# Varying an antibody Fv against a Clostridium multi-ubiquitin domain-containing protein

The surface covered by this antibody Fv had two main parts: an acidic loop, and neighbouring strands where valines lay among polar and charged side chains. It belonged to a multi-ubiquitin domain-containing protein from Clostridium.

Target sequence: MDQTKSYVFRIVRDSSESADSGEHKIESAKIGILEGTTLKDIPTGTTIEQLKKALTVSKGANIHFVKKNEQDTPEIKDLTELVTDEMEIVVESGTQTVYTIEII

Starting Fv: VH: QVQLVESGGGVVRPGRSLRLSCAASGFTFSDYEMNWVRQAPGKGLEWVAYISTKGDYTFYRDSVKGRFTISRDDSKNTLYLQMNSLRTEDTAVYYCAREVSEKEGWRRRLVYLDVWGLGTTVTVSS VL: DIVMTQSPLSLSVTPGEPASISCRSSQSLVSPSGNNLLDWYLQKPGHSPQLLIYLASNKFSGVPDRFSGSGSGTEYTLKISRVEAEDVGVYYCMQTRKRPLTFGQGTKLEIK

The predicted pose of the binder on its target:
Amino acid sequence: MDQTKSYVFRIVRDSSESADSGEHKIESAKIGILEGTTLKDIPTGTTIEQLKKALTVSKGANIHFVKKNEQDTPEIKDLTELVTDEMEIVVESGTQTVYTIEII
Amino acid sequence: QVQLVESGGGVVRPGRSLRLSCAASGFTFSDYEMNWVRQAPGKGLEWVAYISTKGDYTFYRDSVKGRFTISRDDSKNTLYLQMNSLRTEDTAVYYCAREVSEKEGWRRRLVYLDVWGLGTTVTVSS
Amino acid sequence: DIVMTQSPLSLSVTPGEPASISCRSSQSLVSPSGNNLLDWYLQKPGHSPQLLIYLASNKFSGVPDRFSGSGSGTEYTLKISRVEAEDVGVYYCMQTRKRPLTFGQGTKLEIK
Repeated sequence: MDQTKSYVFRIVRDSSESADSGEHKIESAKIGILEGTTLKDIPTGTTIEQLKKALTVSKGANIHFVKKNEQDTPEIKDLTELVTDEMEIVVESGTQTVYTIEII
Repeated sequence: QVQLVESGGGVVRPGRSLRLSCAASGFTFSDYEMNWVRQAPGKGLEWVAYISTKGDYTFYRDSVKGRFTISRDDSKNTLYLQMNSLRTEDTAVYYCAREVSEKEGWRRRLVYLDVWGLGTTVTVSS
Repeated sequence: DIVMTQSPLSLSVTPGEPASISCRSSQSLVSPSGNNLLDWYLQKPGHSPQLLIYLASNKFSGVPDRFSGSGSGTEYTLKISRVEAEDVGVYYCMQTRKRPLTFGQGTKLEIK
């Protein structure tokens, strides 16, 4: 194959059982204030590991930290990195909800 | 037949508001992220705003943040742009555009804007 | 914001001759998966833009074979092997690497 990438149009496959937002969201936070899709008042110096442990997500959902506004950006895997407002949290279970972070 | 048709443009004075609509047909509107792109007279294309399929994530160019609001009503197959506090530099033809993305693992990635509306003209002048 | 710079801004071509348009980005457009996140659009006089090339080098459905795209990193080129009268219009590159999405200034193609 002359190309290593292929163009595939996919209609996003909705999970017919989980079209609701309640199955792939942050349910609670032990640090910060959760307002809609914004996680506010995260203390300066909080690591990704610390924040990840402080968040409870929907059962069966996965949580990822990524750079804000970038396409195809790899997940930030170094959990010792400090959380910044240049990051976003993606919670997914087939479909996704994107959370913004506000540092205090 | 996949189609996007904008409406709601007009001539208004600075400081006023307009609401643009983009009627979609021929495809499952709720499956697609949508964008607004504008073009000032005699100028190039300028991206304005983005909205996710669920409508829960939006992004705006800096010059319109706080003044413009992108929204969607999937039951009406319609995209909206509420434009408040209009300025002369907002004068442009406004296009809605369908975003095509592909899924790679758990991520979605924009590939291109494949369907563009006909455009609606907004003129802001005193 | 990623600044996209097109060259030339205007091009006058004899029918049947080749044309080449370049686009340079202020940052790499290469994604972690190795894709070049750049598209090309044509806006014919009096019309809305239409997609020509996506991911730097893939022709969109229905685009004639005389159009091709190439490049990587920060430098990209659109080529028309034999310009025809219907190719008149303004060509735009657009990066999709980061929001806000940004376009080049446009290259106006005219027939001599």

All structures were computed, and every effect on binding was judged from a model's assessment of the interface rather than measured. Binder residues carry H: for the heavy chain or L: for the light chain, while target residues have no prefix. Numbering is sequential along each chain and follows no antibody scheme. Each mutant was built on and compared with the reference, the best design up to that point.

## L:R97T

Predicted affinity fell with L:R97T in CDR-L3, so the starting Fv remained the reference. L:Arg97 had formed a salt bridge with Glu70 and hydrogen bonds with the backbone of Gln71. Threonine is short and neutral, so losing the charge pair with the acidic loop was a plausible cause. The mutant could not be placed reliably on the target, however, which left its own contacts unknown.

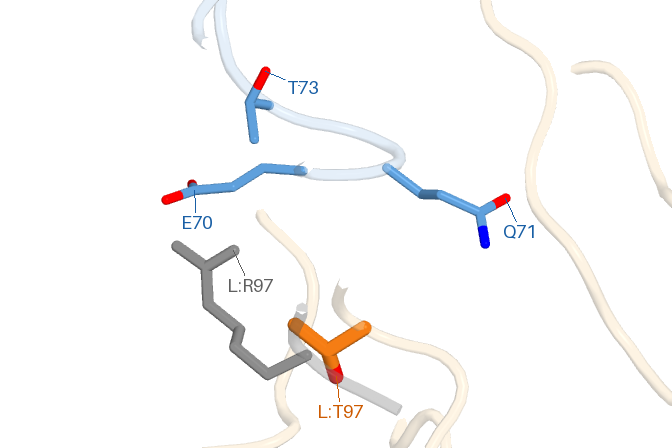
L:R97T is shown near Glu70, Gln71 and Thr73, with the old side chain in gray, the new one in orange and target residues in blue. The close-ups each come from a single predicted structure, whose polar contacts are dashed; only those that persist from model to model count as bonds in the text.

## L:G34L

The CDR-L1 mutation L:G34L left predicted affinity about the same and was not kept. L:Gly34 had only grazed Lys5, and leucine found no lasting partner for its larger hydrophobic side chain. The Fv shifted, bringing H:Asp31 and H:Tyr32 into contact with Arg10, but with no evident net benefit.

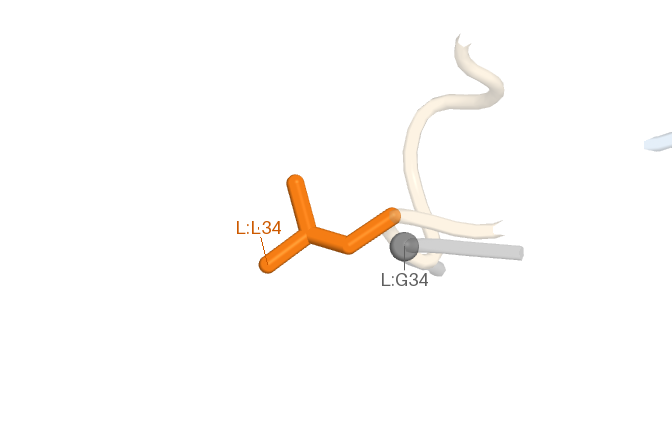
L:G34L is shown with no target residue near enough to draw.

## H:R109I

With H:R109I in CDR-H3, predicted affinity rose, and this mutant became the reference. H:Arg109 had rested against Asp72 and formed a salt bridge with it. Isoleucine kept the close contact without the charge.

As the Fv repositioned, H:Arg107 gained a hydrogen bond to the backbone of Asp72 and a contact with Pro74, while the backbone of H:Trp106 bonded to Qln96's position on the nearby strand. H:Glu104 also no longer sat near the like-charged Asp72. These changes may have outweighed the loss of the salt bridge and of hydrogen bonds from H:Lys103 to Gly94 and from H:Leu110 to Gln71. A salt bridge can be worth less than a better arrangement of the surrounding loop.

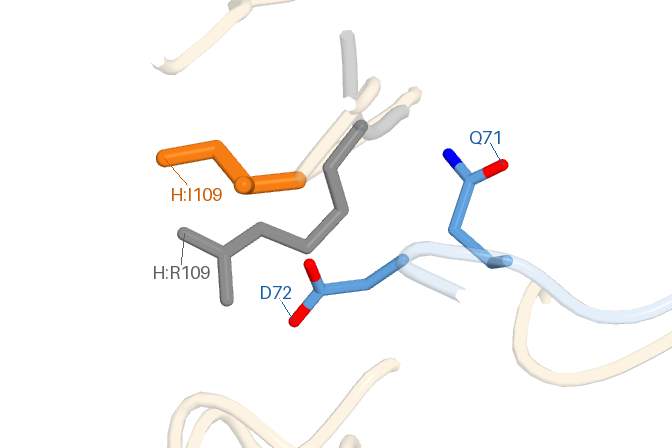
H:R109I is shown beside target residues Gln71 and Asp72.

## H:D114Y

H:D114Y, also in CDR-H3, was expected to reduce affinity and was set aside. Neither aspartate nor tyrosine touched the target consistently. In the shifted complex, H:Lys103 and H:Leu110 recovered their hydrogen bonds, while the backbone of H:Trp106 lost its bond to Gln96. An indirect effect on loop shape was possible, but the contacts offered no clear explanation.

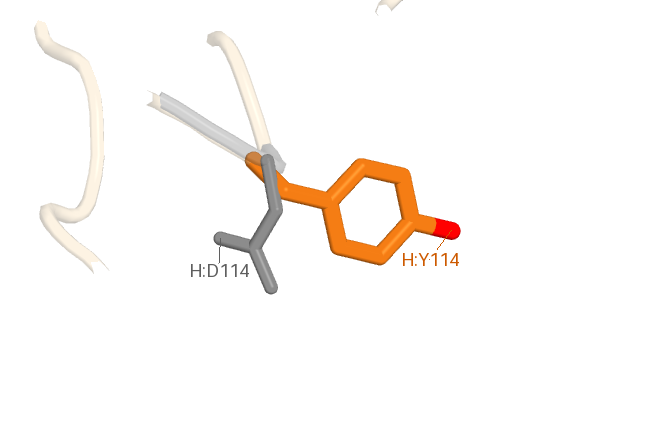
H:D114Y is shown with the old binder laid onto the new pose and no target residue within drawing range.

## H:K103T

Predicted affinity was essentially unchanged by H:K103T in CDR-H3, and the reference kept its lysine. H:Lys103 had brushed Gln96, whereas threonine, after a shift of the Fv, brushed Arg10 and Ile11. Such marginal contacts suggested that neither side chain contributed much.

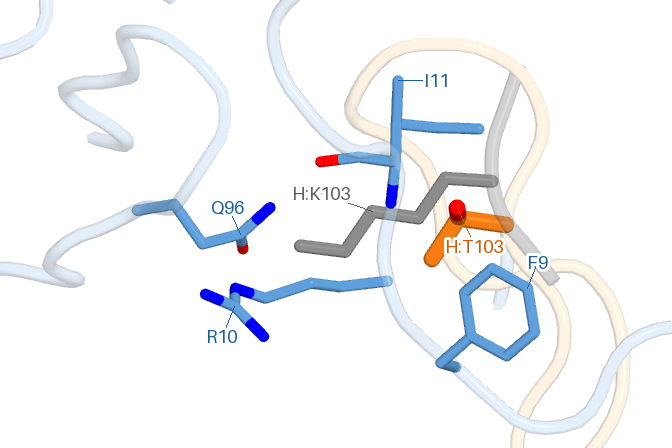
H:K103T is shown with target residues Phe9, Arg10, Ile11 and Gln96.

## H:Y57T

The CDR-H2 mutant H:Y57T had higher predicted affinity and became the reference. H:Tyr57 had hydrogen-bonded to Glu88 and leaned on Val98. Threonine stayed against Val98 and bonded to its backbone instead. A short, branched side chain with both a methyl and a hydroxyl group may have suited a close approach to this strand.

The neighbours rearranged too. H:Phe59 moved from Asn69 to Val98, H:Asp56 gained a hydrogen bond to His24, and H:Lys103 regained its bond to Gly94. Meanwhile, H:Lys54 lost its hydrogen bonds to His24 and Thr97.

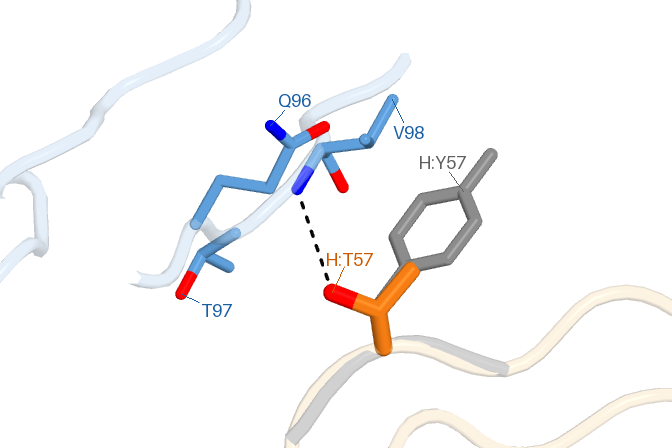
H:Y57T is shown beside Gln96, Thr97 and Val98, with the old binder laid onto the new pose.

## H:K54N/L110Y

Combining H:K54N in CDR-H2 with H:L110Y in CDR-H3 was expected to enhance affinity, and both mutations were carried forward. H:Lys54 had merely lain against His24 and Thr95, whereas the compact amide of asparagine hydrogen-bonded to both. At H:110, leucine and tyrosine alike made only glancing contact with Gln71.

Elsewhere, L:Leu37 settled against Gln71, while hydrogen bonds from H:Asp56 to Thr97 and from H:Lys103 to Gly94 disappeared. The asparagine bonds were the more visible local change, but neither mutation was tested alone, so the gain could be assigned only to the pair.

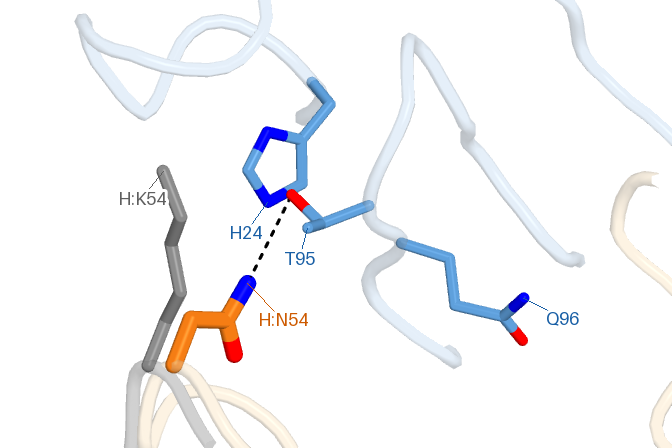
H:K54N is shown with target residues His24, Thr95 and Gln96.

## L:R99I

Predicted affinity was lower with L:R99I in CDR-L3, and the reference stood. L:Arg99 had held Asn69 through backbone and side-chain hydrogen bonds and reached Glu88 to form a salt bridge. Isoleucine preserved the backbone bond and the packing against Asn69, but its hydrocarbon side chain could supply neither polar interaction. H:Thr57 also lost its hydrogen bond to Val98, and H:Phe59 its contact there, so the cost may have spread to the heavy chain.

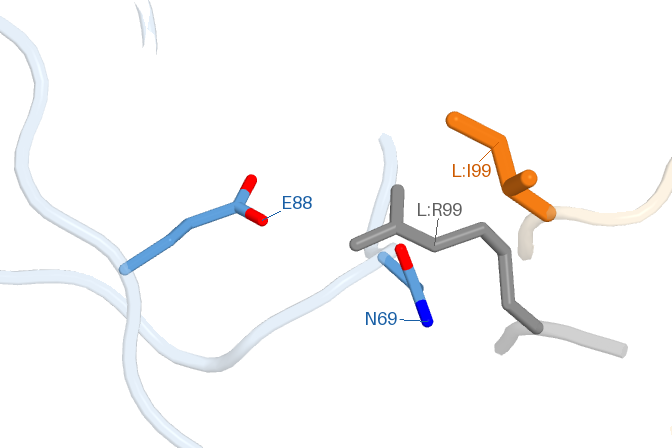
L:R99I is shown beside target residues Asn69 and Glu88.

## L:R99T

Placing a small polar residue at the same site, L:R99T, lowered predicted affinity, and arginine was retained. Like isoleucine, threonine kept the backbone bond and packing with Asn69 but lost the side-chain hydrogen bond and the Glu88 salt bridge. H:Phe59 again left Val98. Polarity alone was apparently no substitute for the reach and positive charge of arginine.

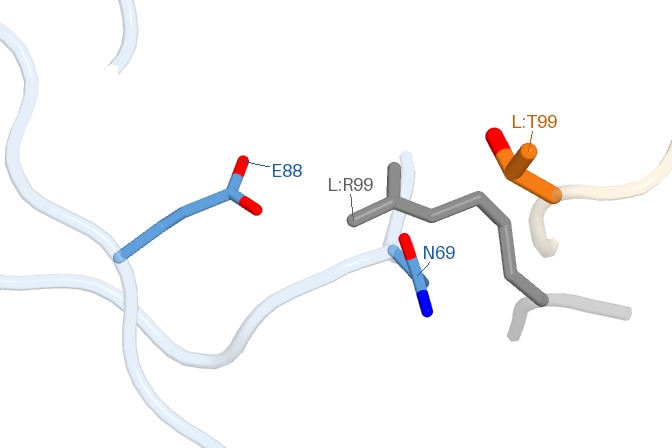
L:R99T is shown with target residues Asn69 and Glu88.

## L:P32V

L:P32V in CDR-L1 made no appreciable difference to predicted affinity and was not adopted. Although the Fv shifted, valine sat against Asp72 and Pro74 as proline had. The two are nonpolar and similar in size, which probably let either fill this space.

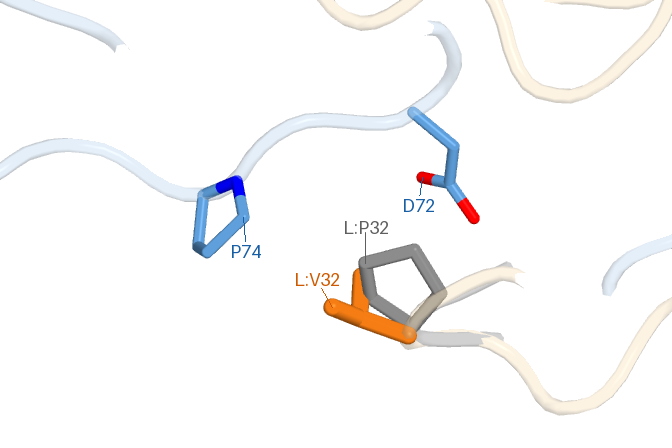
L:P32V is shown near Asp72 and Pro74, with the old binder laid onto the new pose.

## H:W106N

Predicted affinity fell sharply with H:W106N in CDR-H3, and the mutant was dropped. H:Trp106 had spread across His64, Val66, Glu75, Val90 and Glu92, with a hydrogen bond to His64. Asparagine bonded to both His64 and Glu92 and kept the backbone bond to Gln96, but no longer reached Val66, Glu75 or Val90. Added hydrogen bonding seemingly could not replace the broad surface that the indole ring had covered.

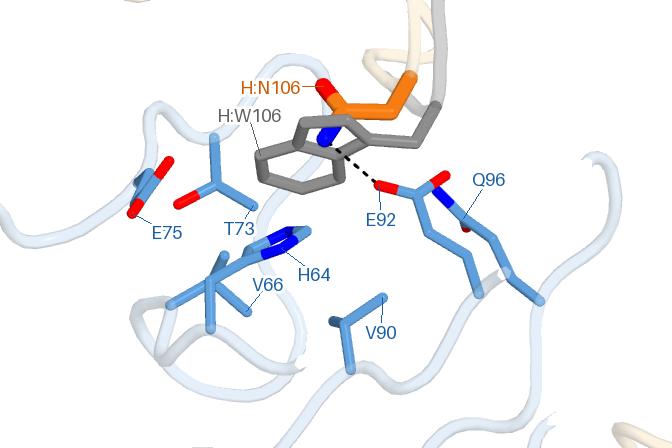
H:W106N is shown among His64, Val66, Thr73, Glu75, Val90, Glu92 and Gln96.

## H:I109R/L:R99L

The double mutant H:I109R/L:R99L had lower predicted affinity, so neither mutation was kept. Restoring arginine at H:109 traded packing against Asp72 for a salt bridge. Leucine at L:99 kept the backbone bond and contact with Asn69, but lost the side-chain hydrogen bond and the pairing with Glu88. Earlier mutants made both changes plausible contributors, though this comparison could not separate them.

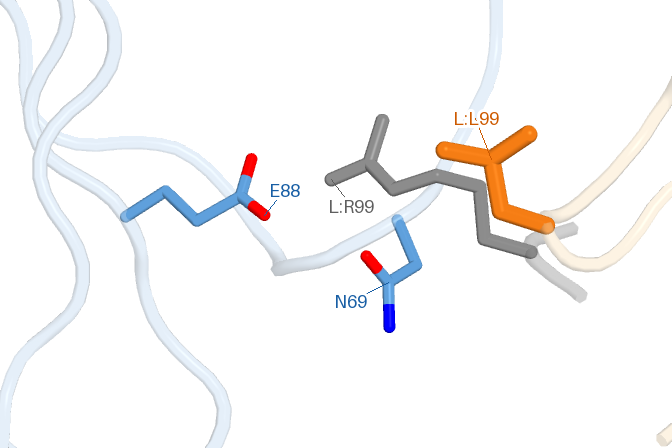
L:R99L is shown beside target residues Asn69 and Glu88.

## H:W106L

H:W106L was expected to reduce affinity greatly, and tryptophan stayed in the reference. Leucine still touched His64 and Glu92 and retained the backbone bond to Gln96. It lost the hydrogen bond to His64 and, like asparagine, the contacts with Val66, Glu75 and Val90. Since a polar and a hydrophobic replacement both fared so poorly, the size and flat shape of tryptophan probably mattered more than hydrophobicity alone.

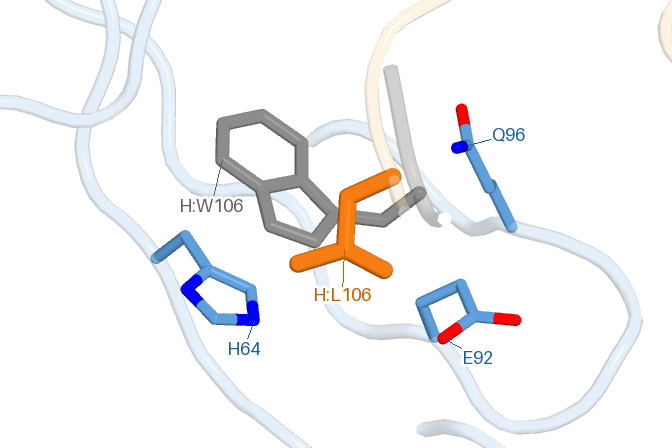
H:W106L is shown near His64, Glu92 and Gln96, with the old binder laid onto the new pose.

## H:N54M/R107S

With H:N54M/R107S, spanning CDR-H2 and CDR-H3, predicted affinity fell and the reference was unchanged. Methionine lost the hydrogen bonds that H:Asn54 had made to His24 and Thr95, and only skimmed Asp20 and His24. H:Arg107 had lain along Asp72 and Pro74, engaging Asp72 through a salt bridge and a hydrogen bond to its backbone. Serine scarcely reached Asp72 and Thr73. Either loss, or both, could have accounted for the result.

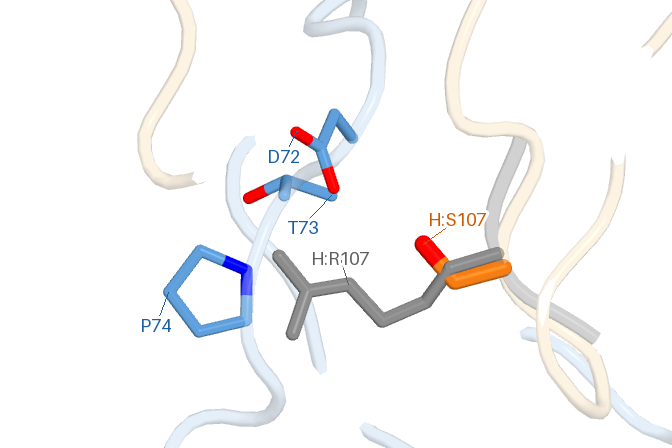
H:R107S is shown with target residues Asp72, Thr73 and Pro74.

## The resulting design: H:K54N/Y57T/R109I/L110Y

The best design of the series carried H:K54N/Y57T/R109I/L110Y and an unchanged light chain. Its predicted affinity was far higher than that of the starting Fv, and its interface was modelled with moderate confidence.

Final Fv: VH: QVQLVESGGGVVRPGRSLRLSCAASGFTFSDYEMNWVRQAPGKGLEWVAYISTNGDTTFYRDSVKGRFTISRDDSKNTLYLQMNSLRTEDTAVYYCAREVSEKEGWRRIYVYLDVWGLGTTVTVSS VL: DIVMTQSPLSLSVTPGEPASISCRSSQSLVSPSGNNLLDWYLQKPGHSPQLLIYLASNKFSGVPDRFSGSGSGTEYTLKISRVEAEDVGVYYCMQTRKRPLTFGQGTKLEIK

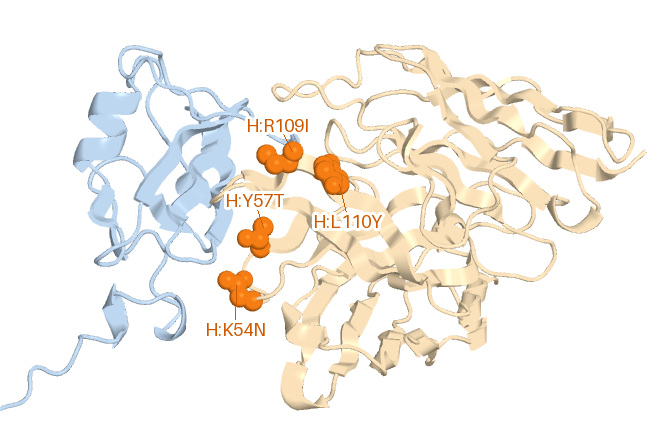
The whole final complex is shown with the target in pale blue, the binder in pale orange and side chains that differ from the start as orange spheres.

## What this target wanted from a binder

On the strands, the predictions favored a large aromatic side chain at H:106, where tryptophan covered Val66, Val90 and their polar neighbours. In CDR-H2 they favored compact hydrogen-bonding residues: H:Thr57 against Val98, supported by H:Phe59, and H:Asn54 beside His24 and Thr95, although that asparagine was introduced only together with H:Tyr110.

Around the acidic loop, they favored long, positive side chains, with L:Arg97 paired to Glu70 and L:Arg99 spanning Asn69 and Glu88. L:Lys98 and H:Arg107 also formed salt bridges, though neither was tested alone. Charge was not preferred everywhere: at H:109, isoleucine outranked arginine beside Asp72, which also received hydrogen bonds from L:Ser31 and L:Ser33.

The substitutions tried at L:32, L:34 and H:103 made little difference. The predictions argued against tyrosine at H:114, against short, neutral replacements for the CDR-L3 arginines and, most strongly, against shrinking H:Trp106.